# Designing a minibinder against UPF0235 protein HOP29_07320

The target was the bacterial UPF0235 protein HOP29_07320.

Target sequence: MPPIESRDGEIHLHVKAVPGASRTRCLGQFGDRIRIAVAAPPEKGKANKTLVAFLADALNLRKQDVAVIAGLTSPLKTVSIRDATPDRVRTALGL

Starting binder sequence: GLFKDLVERYSNEEYAKILKKISKFLEDAIKAGIAVKEAKDLKDAVDLIKDQLEERLKDPRISAAKIKRVARQSANDLDSLFDKFIEAIKNQ

Here is the predicted structure of the unmutated complex.
């Protein structure tokens, strides 16, 4: 499964959220997931909110263009991104 | 489960309103000391999905069908958290 999929005009980004970071940043691809260090408490909703904000900012998108759609309670998450292409996502995340 | 049924039965706008009511109920449960850990976990997830849904509803470029599809994908996670909350209440 590729970590960045184009589906029905949206991007599905498959992420592994890594807790305990001092700042939120992309750590690169590891297998079929993009590892993202998340500077947030391990509480499920706080990490998700931080991840959405990070991706929206990195891609210069509005928060409404980014949504966590799977893995709300897991470090293994799928994020839906509108108004982006796979190449734009790779460039923005240093992939 | 409950959230899978709700997301299918109601419009996107009605579902957002229901999520808001569920969040308020969970806040009251937390204040009352009822299944506090499980209530907090579920409330955090409900609030996230409610906020994402409300943001997308503000955008006229996003079709109702696309909004529903995204909301539907999260329903299984919410049902899992709801089941844990209910189980915690039953075991008191």
């Amino acid at each position: 499964m590729p970590p960045i999929e184009s589906r029905d005009g949206e991007i599905h980004l498959h992420v592994k959220a890594v807790p305990g970071a001092s700042r939120t940043r992309c750590l690169g691809q590891f297998g079929d997931r993009i590892r993202i260090a998340v500077a947030a408490p391990p509480e499920k909703g706080k990490a998700n909110k931080t991840l959405v904000a990070f991706l929206a900012d990195a891609l210069n998108l509005r928060k409404q263009d980014v949504a966590v759609i799977a893995g709300l309670t897991s470090p293994l998450k799928t994020v839906s991104i509108r108004d982006a292409t796979p190449d734009r996502v790779r460039t923005a995340l240093g992939l | 489960g409950l959230f899978k049924d709700l997301v299918e039965r109601y419009s996107n706008e009605e579902y957002a309103k229901i999520l808001k009511k569920i969040s308020k109920f969970l806040e009251d449960a937390i204040k009352a000391g009822i299944a506090v850990k499980e209530a907090k976990d579920l409330k955090d997830a409900v609030d996230l999905i409610k906020d994402q849904l409300e943001e997308r509803l503000k955008d006229p470029r996003i079709s109702a069908a696309k909004i529903k599809r995204v909301a539907r994908q999260s329903a299984n996670d919410l049902d899992s958290l709801f089941d844990k909350f209910i189980e915690a209440i039953k075991n008191q």

All structures and binding outcomes described here were computed, and would take experiments to confirm.

## 1. Arg56 to Gln

The first swap replaced Arg56 in helix 3 of the starting binder, whose placement was too uncertain to assign contacts. The mutant came out ahead in the prediction and became the incumbent, the design on which the next swap was made. Gln56 only brushed target Gln64 and Ala67, so the benefit may have come from removing a long, positive side chain.

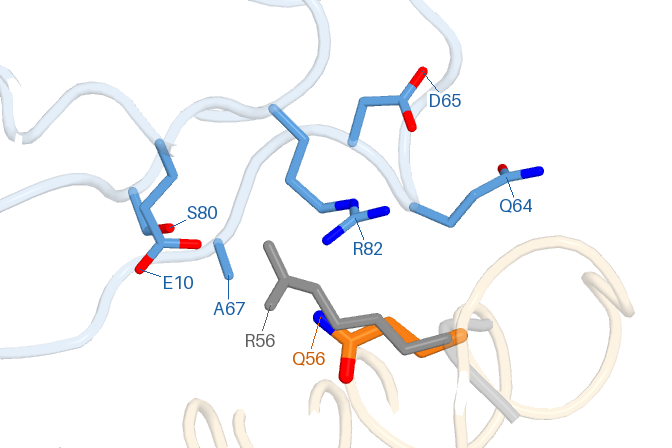
Binder Arg56 (gray) to Gln (orange), with target Glu10, Gln64, Asp65, Ala67, Ser80 and Arg82 in blue. Each close-up shows one of several predicted models, with close polar atoms joined by dashes; only those that persist from model to model count as bonds in the text.

## 2. Gln52 to Phe

Binder Gln52, in helix 3, lay against target Ala67 and hydrogen-bonded to the backbone of target Val68. Phenylalanine here was disfavored by the calculation. The mutant could not be placed reliably, perhaps because a bulky ring cannot supply the amide's hydrogen bond to that strand.

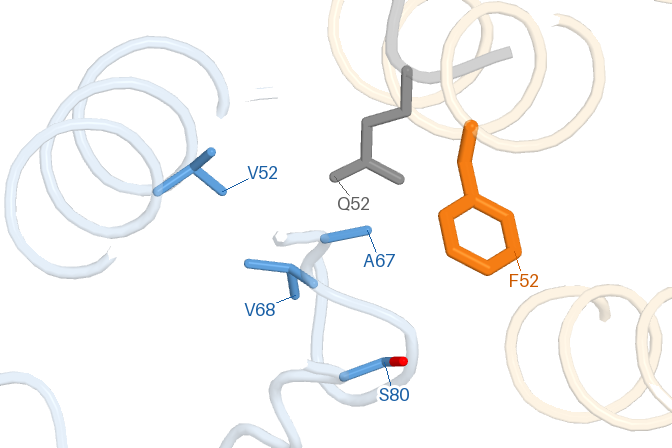
Binder Gln52 to Phe, with target Val52, Ala67, Val68 and Ser80.

## 3. Gln56 to Ser

Serine replaced binder Gln56, which grazed target Gln64 and Ala67. This mutant came out behind in the prediction, so glutamine stayed. No dependable binding arrangement emerged. Serine may have been too short, although such faint original contacts explain little.

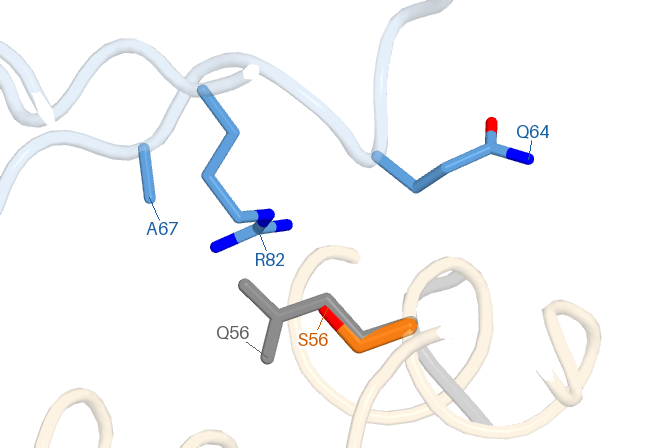
Binder Gln56 to Ser, with target Gln64, Ala67 and Arg82.

## 4. Lys66 to Tyr

In binder helix 4, Lys66 sat close to another positive residue, target Arg82. The calculation strongly favored the swap to tyrosine, making this mutant the incumbent.

Tyr66 rested against target Glu10 and Arg82 and hydrogen-bonded to target Ser80, probably replacing repulsion with useful packing. Among changes elsewhere, binder Asp41 gained a salt bridge to target Lys44, and binder Glu55 and Val70 met target Lys63 and Ile69, respectively. Binder Asp51 lost its salt bridge to target Lys49.

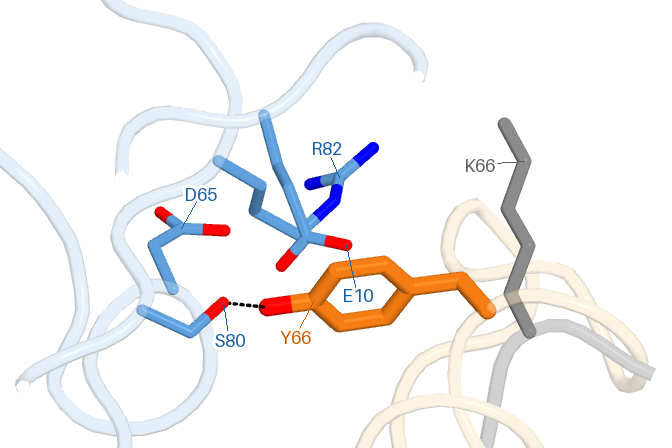
Binder Lys66 to Tyr, with target Glu10, Asp65, Ser80 and Arg82.

## 5. Leu81 to Gln

Binder Leu81, in helix 4, touched target Thr73. With glutamine there, the mutant came out about level in the prediction and was not kept. Gln81 preserved the contact and added a hydrogen bond to the same threonine, a gain possibly offset by binder Asp41 losing its salt bridge to target Lys44.

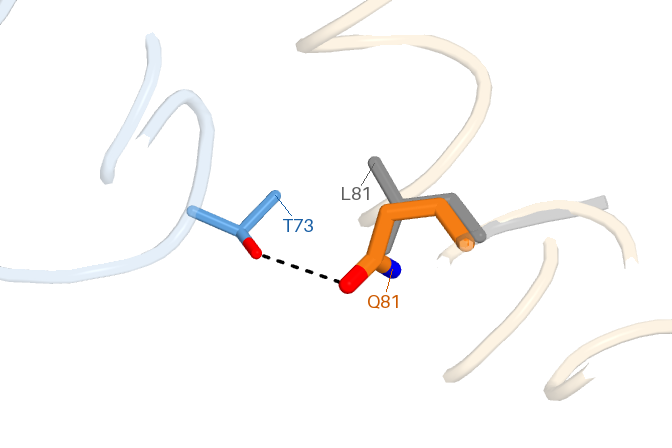
Binder Leu81 to Gln, with target Thr73.

## 6. Arg69 to Met

Arg69, in binder helix 4, formed a salt bridge with target Glu10 and lay against target Asp8, hydrogen-bonding to its backbone. Methionine came out far behind in the prediction. It merely skimmed target Glu10, His12 and Ser80, suggesting that this site needed a positive hydrogen-bond donor. New backbone hydrogen bonds elsewhere did not compensate.

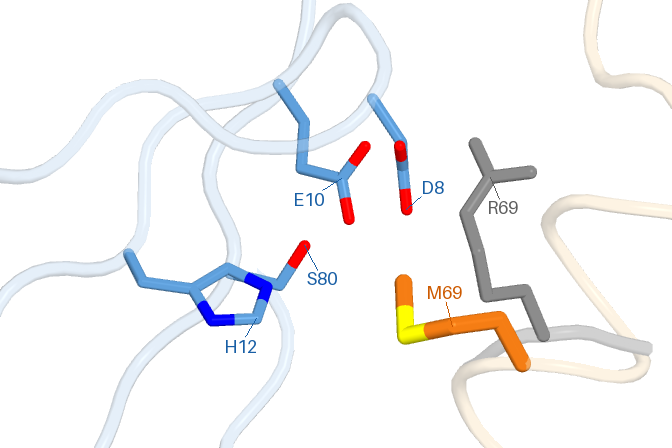
Binder Arg69 to Met, with target Asp8, Glu10, His12 and Ser80.

## 7. Gln56 to Arg

Binder Gln56, in light contact with target Gln64 and Ala67, was changed to arginine, now with Tyr66 present. The calculation strongly disfavored this mutant. Arg56 hydrogen-bonded to the backbones of target Gln64 and Val66, but binder Glu55 and Val70 lost their contacts with target Lys63 and Ile69. Accommodating arginine may have disturbed the wider fit.

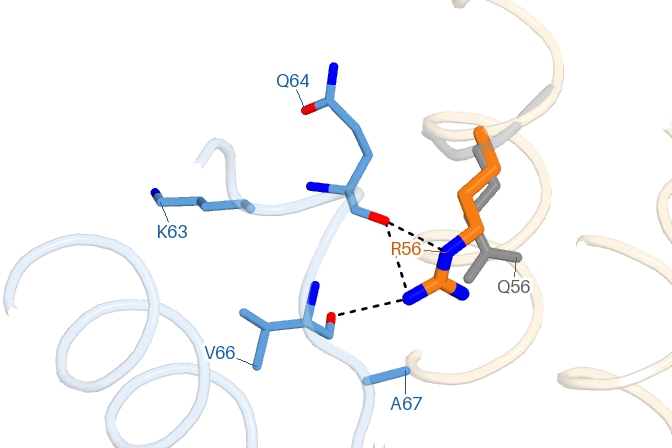
Binder Gln56 to Arg, with target Lys63, Gln64, Val66 and Ala67.

## 8. Leu48 to Lys

Lysine replaced Leu48 in binder helix 3, where the leucine leaned on target Asn48. The mutant fell far behind in the prediction. Its position on the target became uncertain, plausibly because a nonpolar contact had given way to a positive charge near target Lys44 and Lys49.

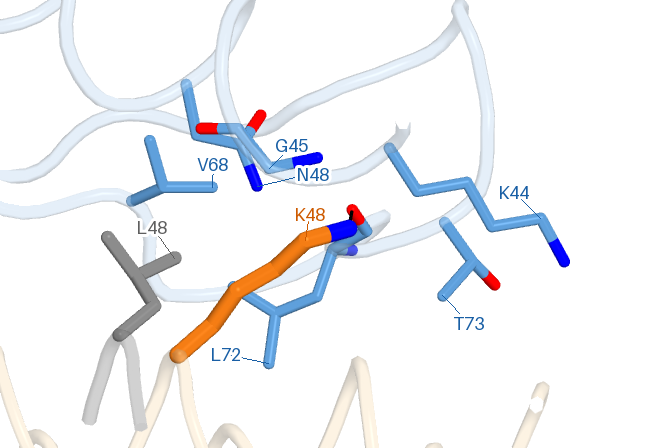
Binder Leu48 to Lys, with target Lys44, Gly45, Asn48, Val68, Leu72 and Thr73.

## 9. Gln52 to Ile

This swap put isoleucine at binder Gln52, which contacted target Ala67 and the Val68 backbone. It was disfavored by the calculation. Ile52 made only glancing contacts with target Lys63, Val66 and Ala67. Like phenylalanine, it had no side-chain group to bond with the target backbone, a likely cause of both results.

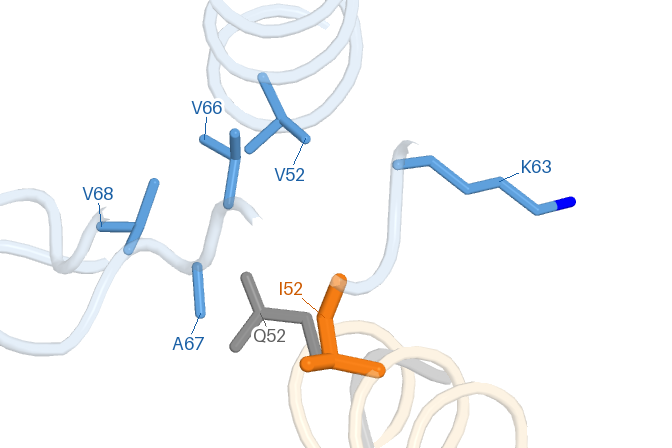
Binder Gln52 to Ile, with target Val52, Lys63, Val66, Ala67 and Val68.

## 10. Asp59 to Leu

Asp59, in the loop between binder helices 3 and 4, touched and hydrogen-bonded to target Gln64. The leucine mutant came out far behind in the prediction. Leu59 kept the contact without the hydrogen bond, suggesting that the polar interaction mattered. The binder also traded its salt bridge to target Lys44 for one to target Lys49.

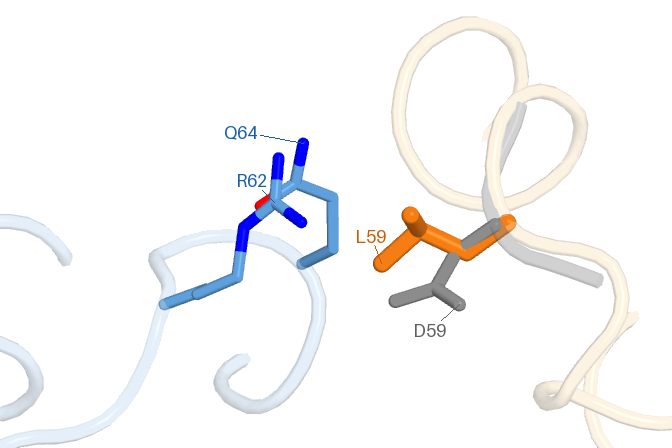
Binder Asp59 to Leu, with target Arg62 and Gln64.

## 11. Arg69 to Lys and Asp77 to Glu

Two charge-preserving swaps were made in binder helix 4. Arg69 had engaged target Asp8 and Glu10, while Asp77 touched target Ala70 and Leu72 and hydrogen-bonded to the backbones of target Gly71 and Leu72. The calculation favored the pair, and both entered the incumbent.

Lys69 retained the salt bridge and backbone bond, and Glu77 retained both bonds to the target loop. Binder Gln73 gained a hydrogen bond to target Glu10, and binder Glu55 and Gln56 settled against target Gln64, although the bond to target Ser80 and some packing with target Ile69 disappeared. The altered side-chain lengths may have seated the helices better, but neither swap was tested alone.

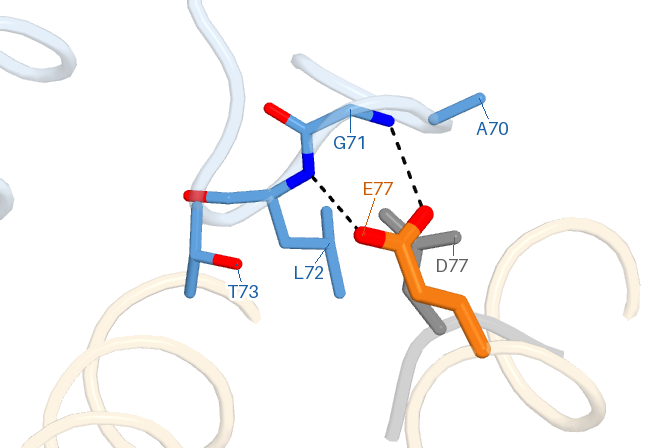
Binder Asp77 to Glu, with target Ala70, Gly71, Leu72 and Thr73.

## 12. Tyr66 to Glu and Lys69 to Asn

Binder Tyr66 lay against target Glu10 and Arg82, while binder Lys69 bonded to target Glu10 and the Asp8 backbone. Swapping both left the mutant behind in the prediction. Glu66 formed a salt bridge with target Arg82, and Asn69 hydrogen-bonded to target Glu10. Together, these apparently could not replace the ring's packing and the lysine's charge and reach.

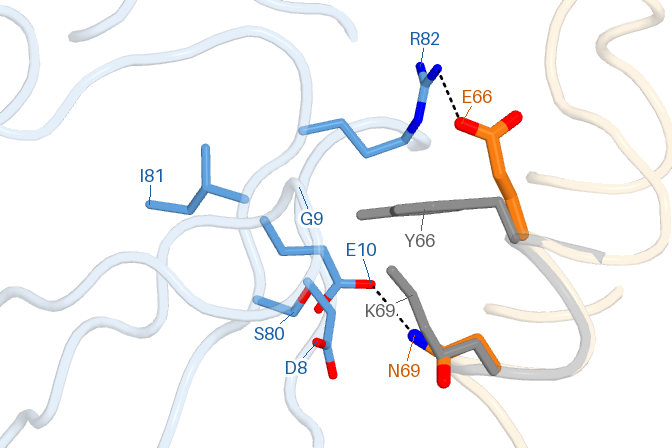
Binder Tyr66 to Glu and Lys69 to Asn, with target Asp8, Glu10, Ser80 and Arg82.

## 13. Tyr66 to Phe

This swap removed the hydroxyl from binder Tyr66, which contacted target Glu10 and Arg82. The calculation had no clear preference, and tyrosine stayed. Phe66 touched the same residues, implying that the ring mattered more than the hydroxyl in this incumbent.

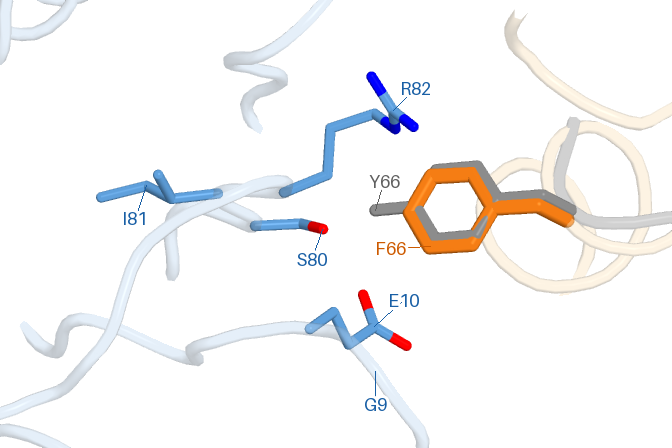
Binder Tyr66 to Phe, with target Gly9, Glu10, Ser80, Ile81 and Arg82.

## 14. Glu55 to His and Leu81 to Ser

Glu55 in binder helix 3 rested on target Gln64, and binder Leu81 just reached target Thr73. The double mutant was disfavored by the calculation. His55 still met target Gln64, whereas Ser81 had no lasting target contact. Either the lost negative charge or the shorter side chain could have been responsible.

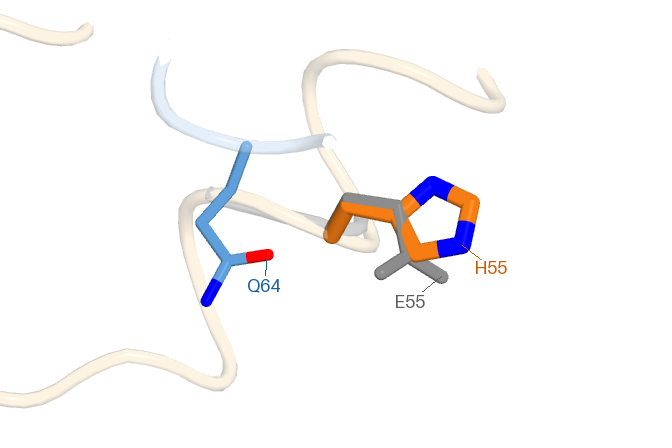
Binder Glu55 to His, with target Gln64.

## 15. Asp59 to Gln and Leu78 to Trp

Binder Asp59 hydrogen-bonded to target Gln64 near the similarly charged target Asp65, and Leu78 in binder helix 4 touched target Leu72. With both swapped, the mutant came out far behind in the prediction. It had no trustworthy placement. Tryptophan may have crowded the target loop, or glutamine may have fitted poorly at position 59.

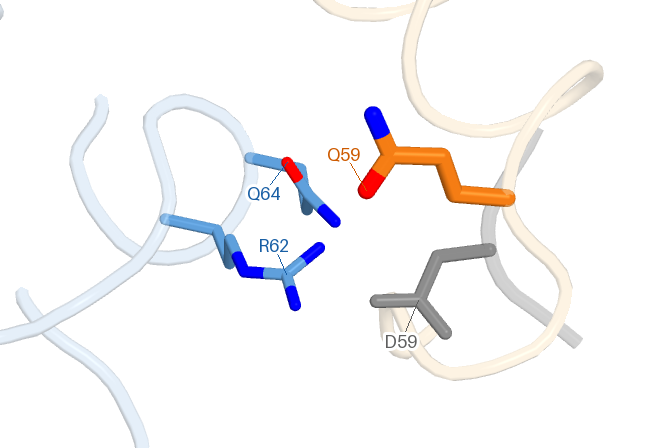
Binder Asp59 to Gln, with the mutant overlaid on the incumbent's pose beside target Arg62 and Gln64.

## 16. Ile49 to Leu and Ile62 to Arg

Ile49 in binder helix 3 contacted target Leu72, and Ile62 in the binder loop lay against target Gln64 and Arg82. The calculation strongly disfavored this pair of swaps.

Leu49 made no consistent target contact. Arg62 formed salt bridges with target Asp65 and Asp83 but sat against the positive target Arg82, and other binder contacts with target Gln64 and Glu10 were lost. Repulsion and lost contacts probably outweighed the new bridges, though each swap's share is unknown.

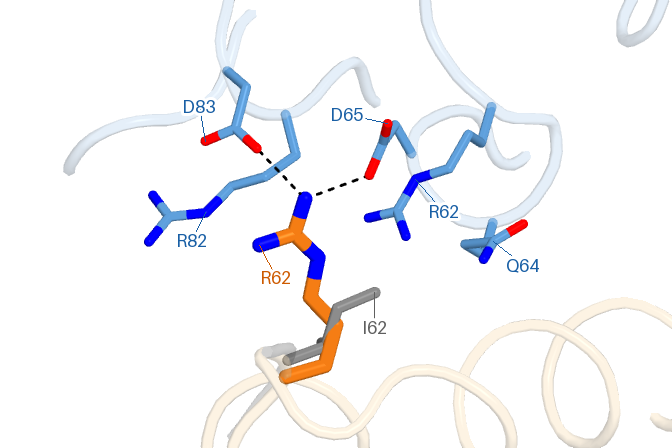
Binder Ile62 to Arg, with target Arg62, Gln64, Asp65, Arg82 and Asp83.

## 17. Gln52 to Trp and Asp59 to Gln

Binder Gln52 and Asp59 hydrogen-bonded to the target's Val68 backbone and Gln64, respectively. Replacing them put the mutant far behind in the prediction. The complex could not be modelled with confidence. This echoed earlier swaps at both positions and may reflect the loss of either bond.

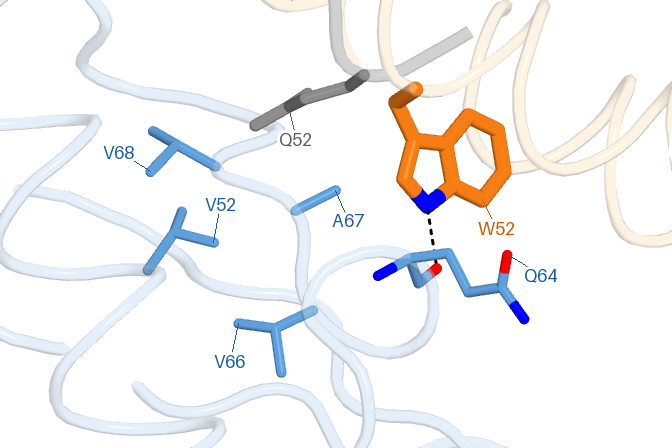
Binder Gln52 to Trp, with target Val52, Gln64, Val66, Ala67 and Val68.

## 18. Leu48 to Ile and Ser74 to Ala

Binder Leu48 nestled against target Asn48 and Val68, while Ser74 in binder helix 4 hydrogen-bonded to the backbone of target Ile69. The mutant was strongly disfavored by the calculation.

Ile48 met target Gly45 and Leu72 instead, and Ala74 touched target Ile69 without the bond. Interactions with target Gln64 were lost, and binder Leu78 parted from target Leu72. The changed branching, the missing hydroxyl or both may have shifted the binder.

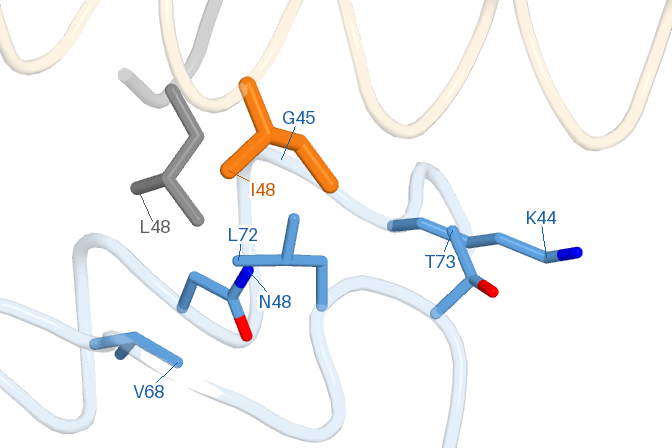
Binder Leu48 to Ile, with target Lys44, Gly45, Asn48, Val68, Leu72 and Thr73.

## The final design

Mutant 11 was the best overall and came out far ahead of the start in the prediction, with a confidently modelled interface. It carried Arg56 to Gln, Lys66 to Tyr, Arg69 to Lys and Asp77 to Glu.

Final binder sequence: GLFKDLVERYSNEEYAKILKKISKFLEDAIKAGIAVKEAKDLKDAVDLIKDQLEEQLKDPRISAAYIKKVARQSANELDSLFDKFIEAIKNQ

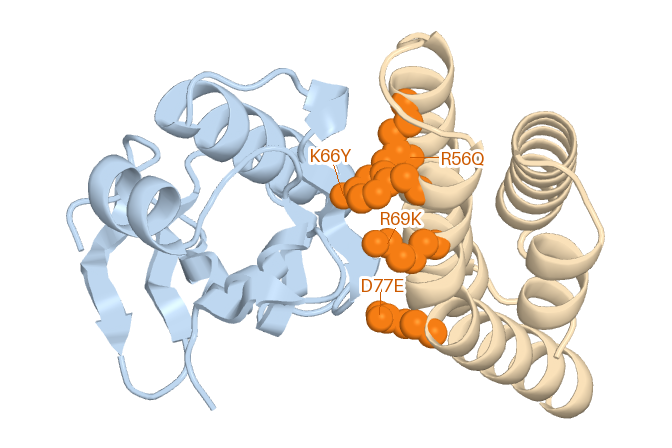
The final complex, with the target in pale blue, the binder in pale orange and side chains that differ from the start as orange spheres.

## What this target wants from a binder

On binder helix 4, the predictions favored an aromatic ring at position 66, against target Glu10 and Arg82, and a long positive side chain at 69, reaching target Glu10 and the Asp8 backbone.

They also favored designs with polar side chains bonded to the target's backbone: binder Gln52 to target Val68, binder Ser74 to target Ile69, and an acid at binder position 77 to target Gly71 and Leu72. Near target Gln64, the preferred binder residues were Gln56 and Asp59. Nonpolar packing came from binder Leu48 against target Asn48 and Val68, binder Ile49 and Leu78 against target Leu72, and binder Ile62 against target Gln64 and Arg82. Binder positions 49, 62, 74, 77 and 78 were changed only in double mutants, so their individual roles are less certain.

The predictions argued against lysine at binder positions 48 and 66, arginine or serine at 56, and hydrophobic replacements at 52, 59 and 69. An added salt bridge or hydrogen bond often brought no predicted gain when existing contacts were lost along with it.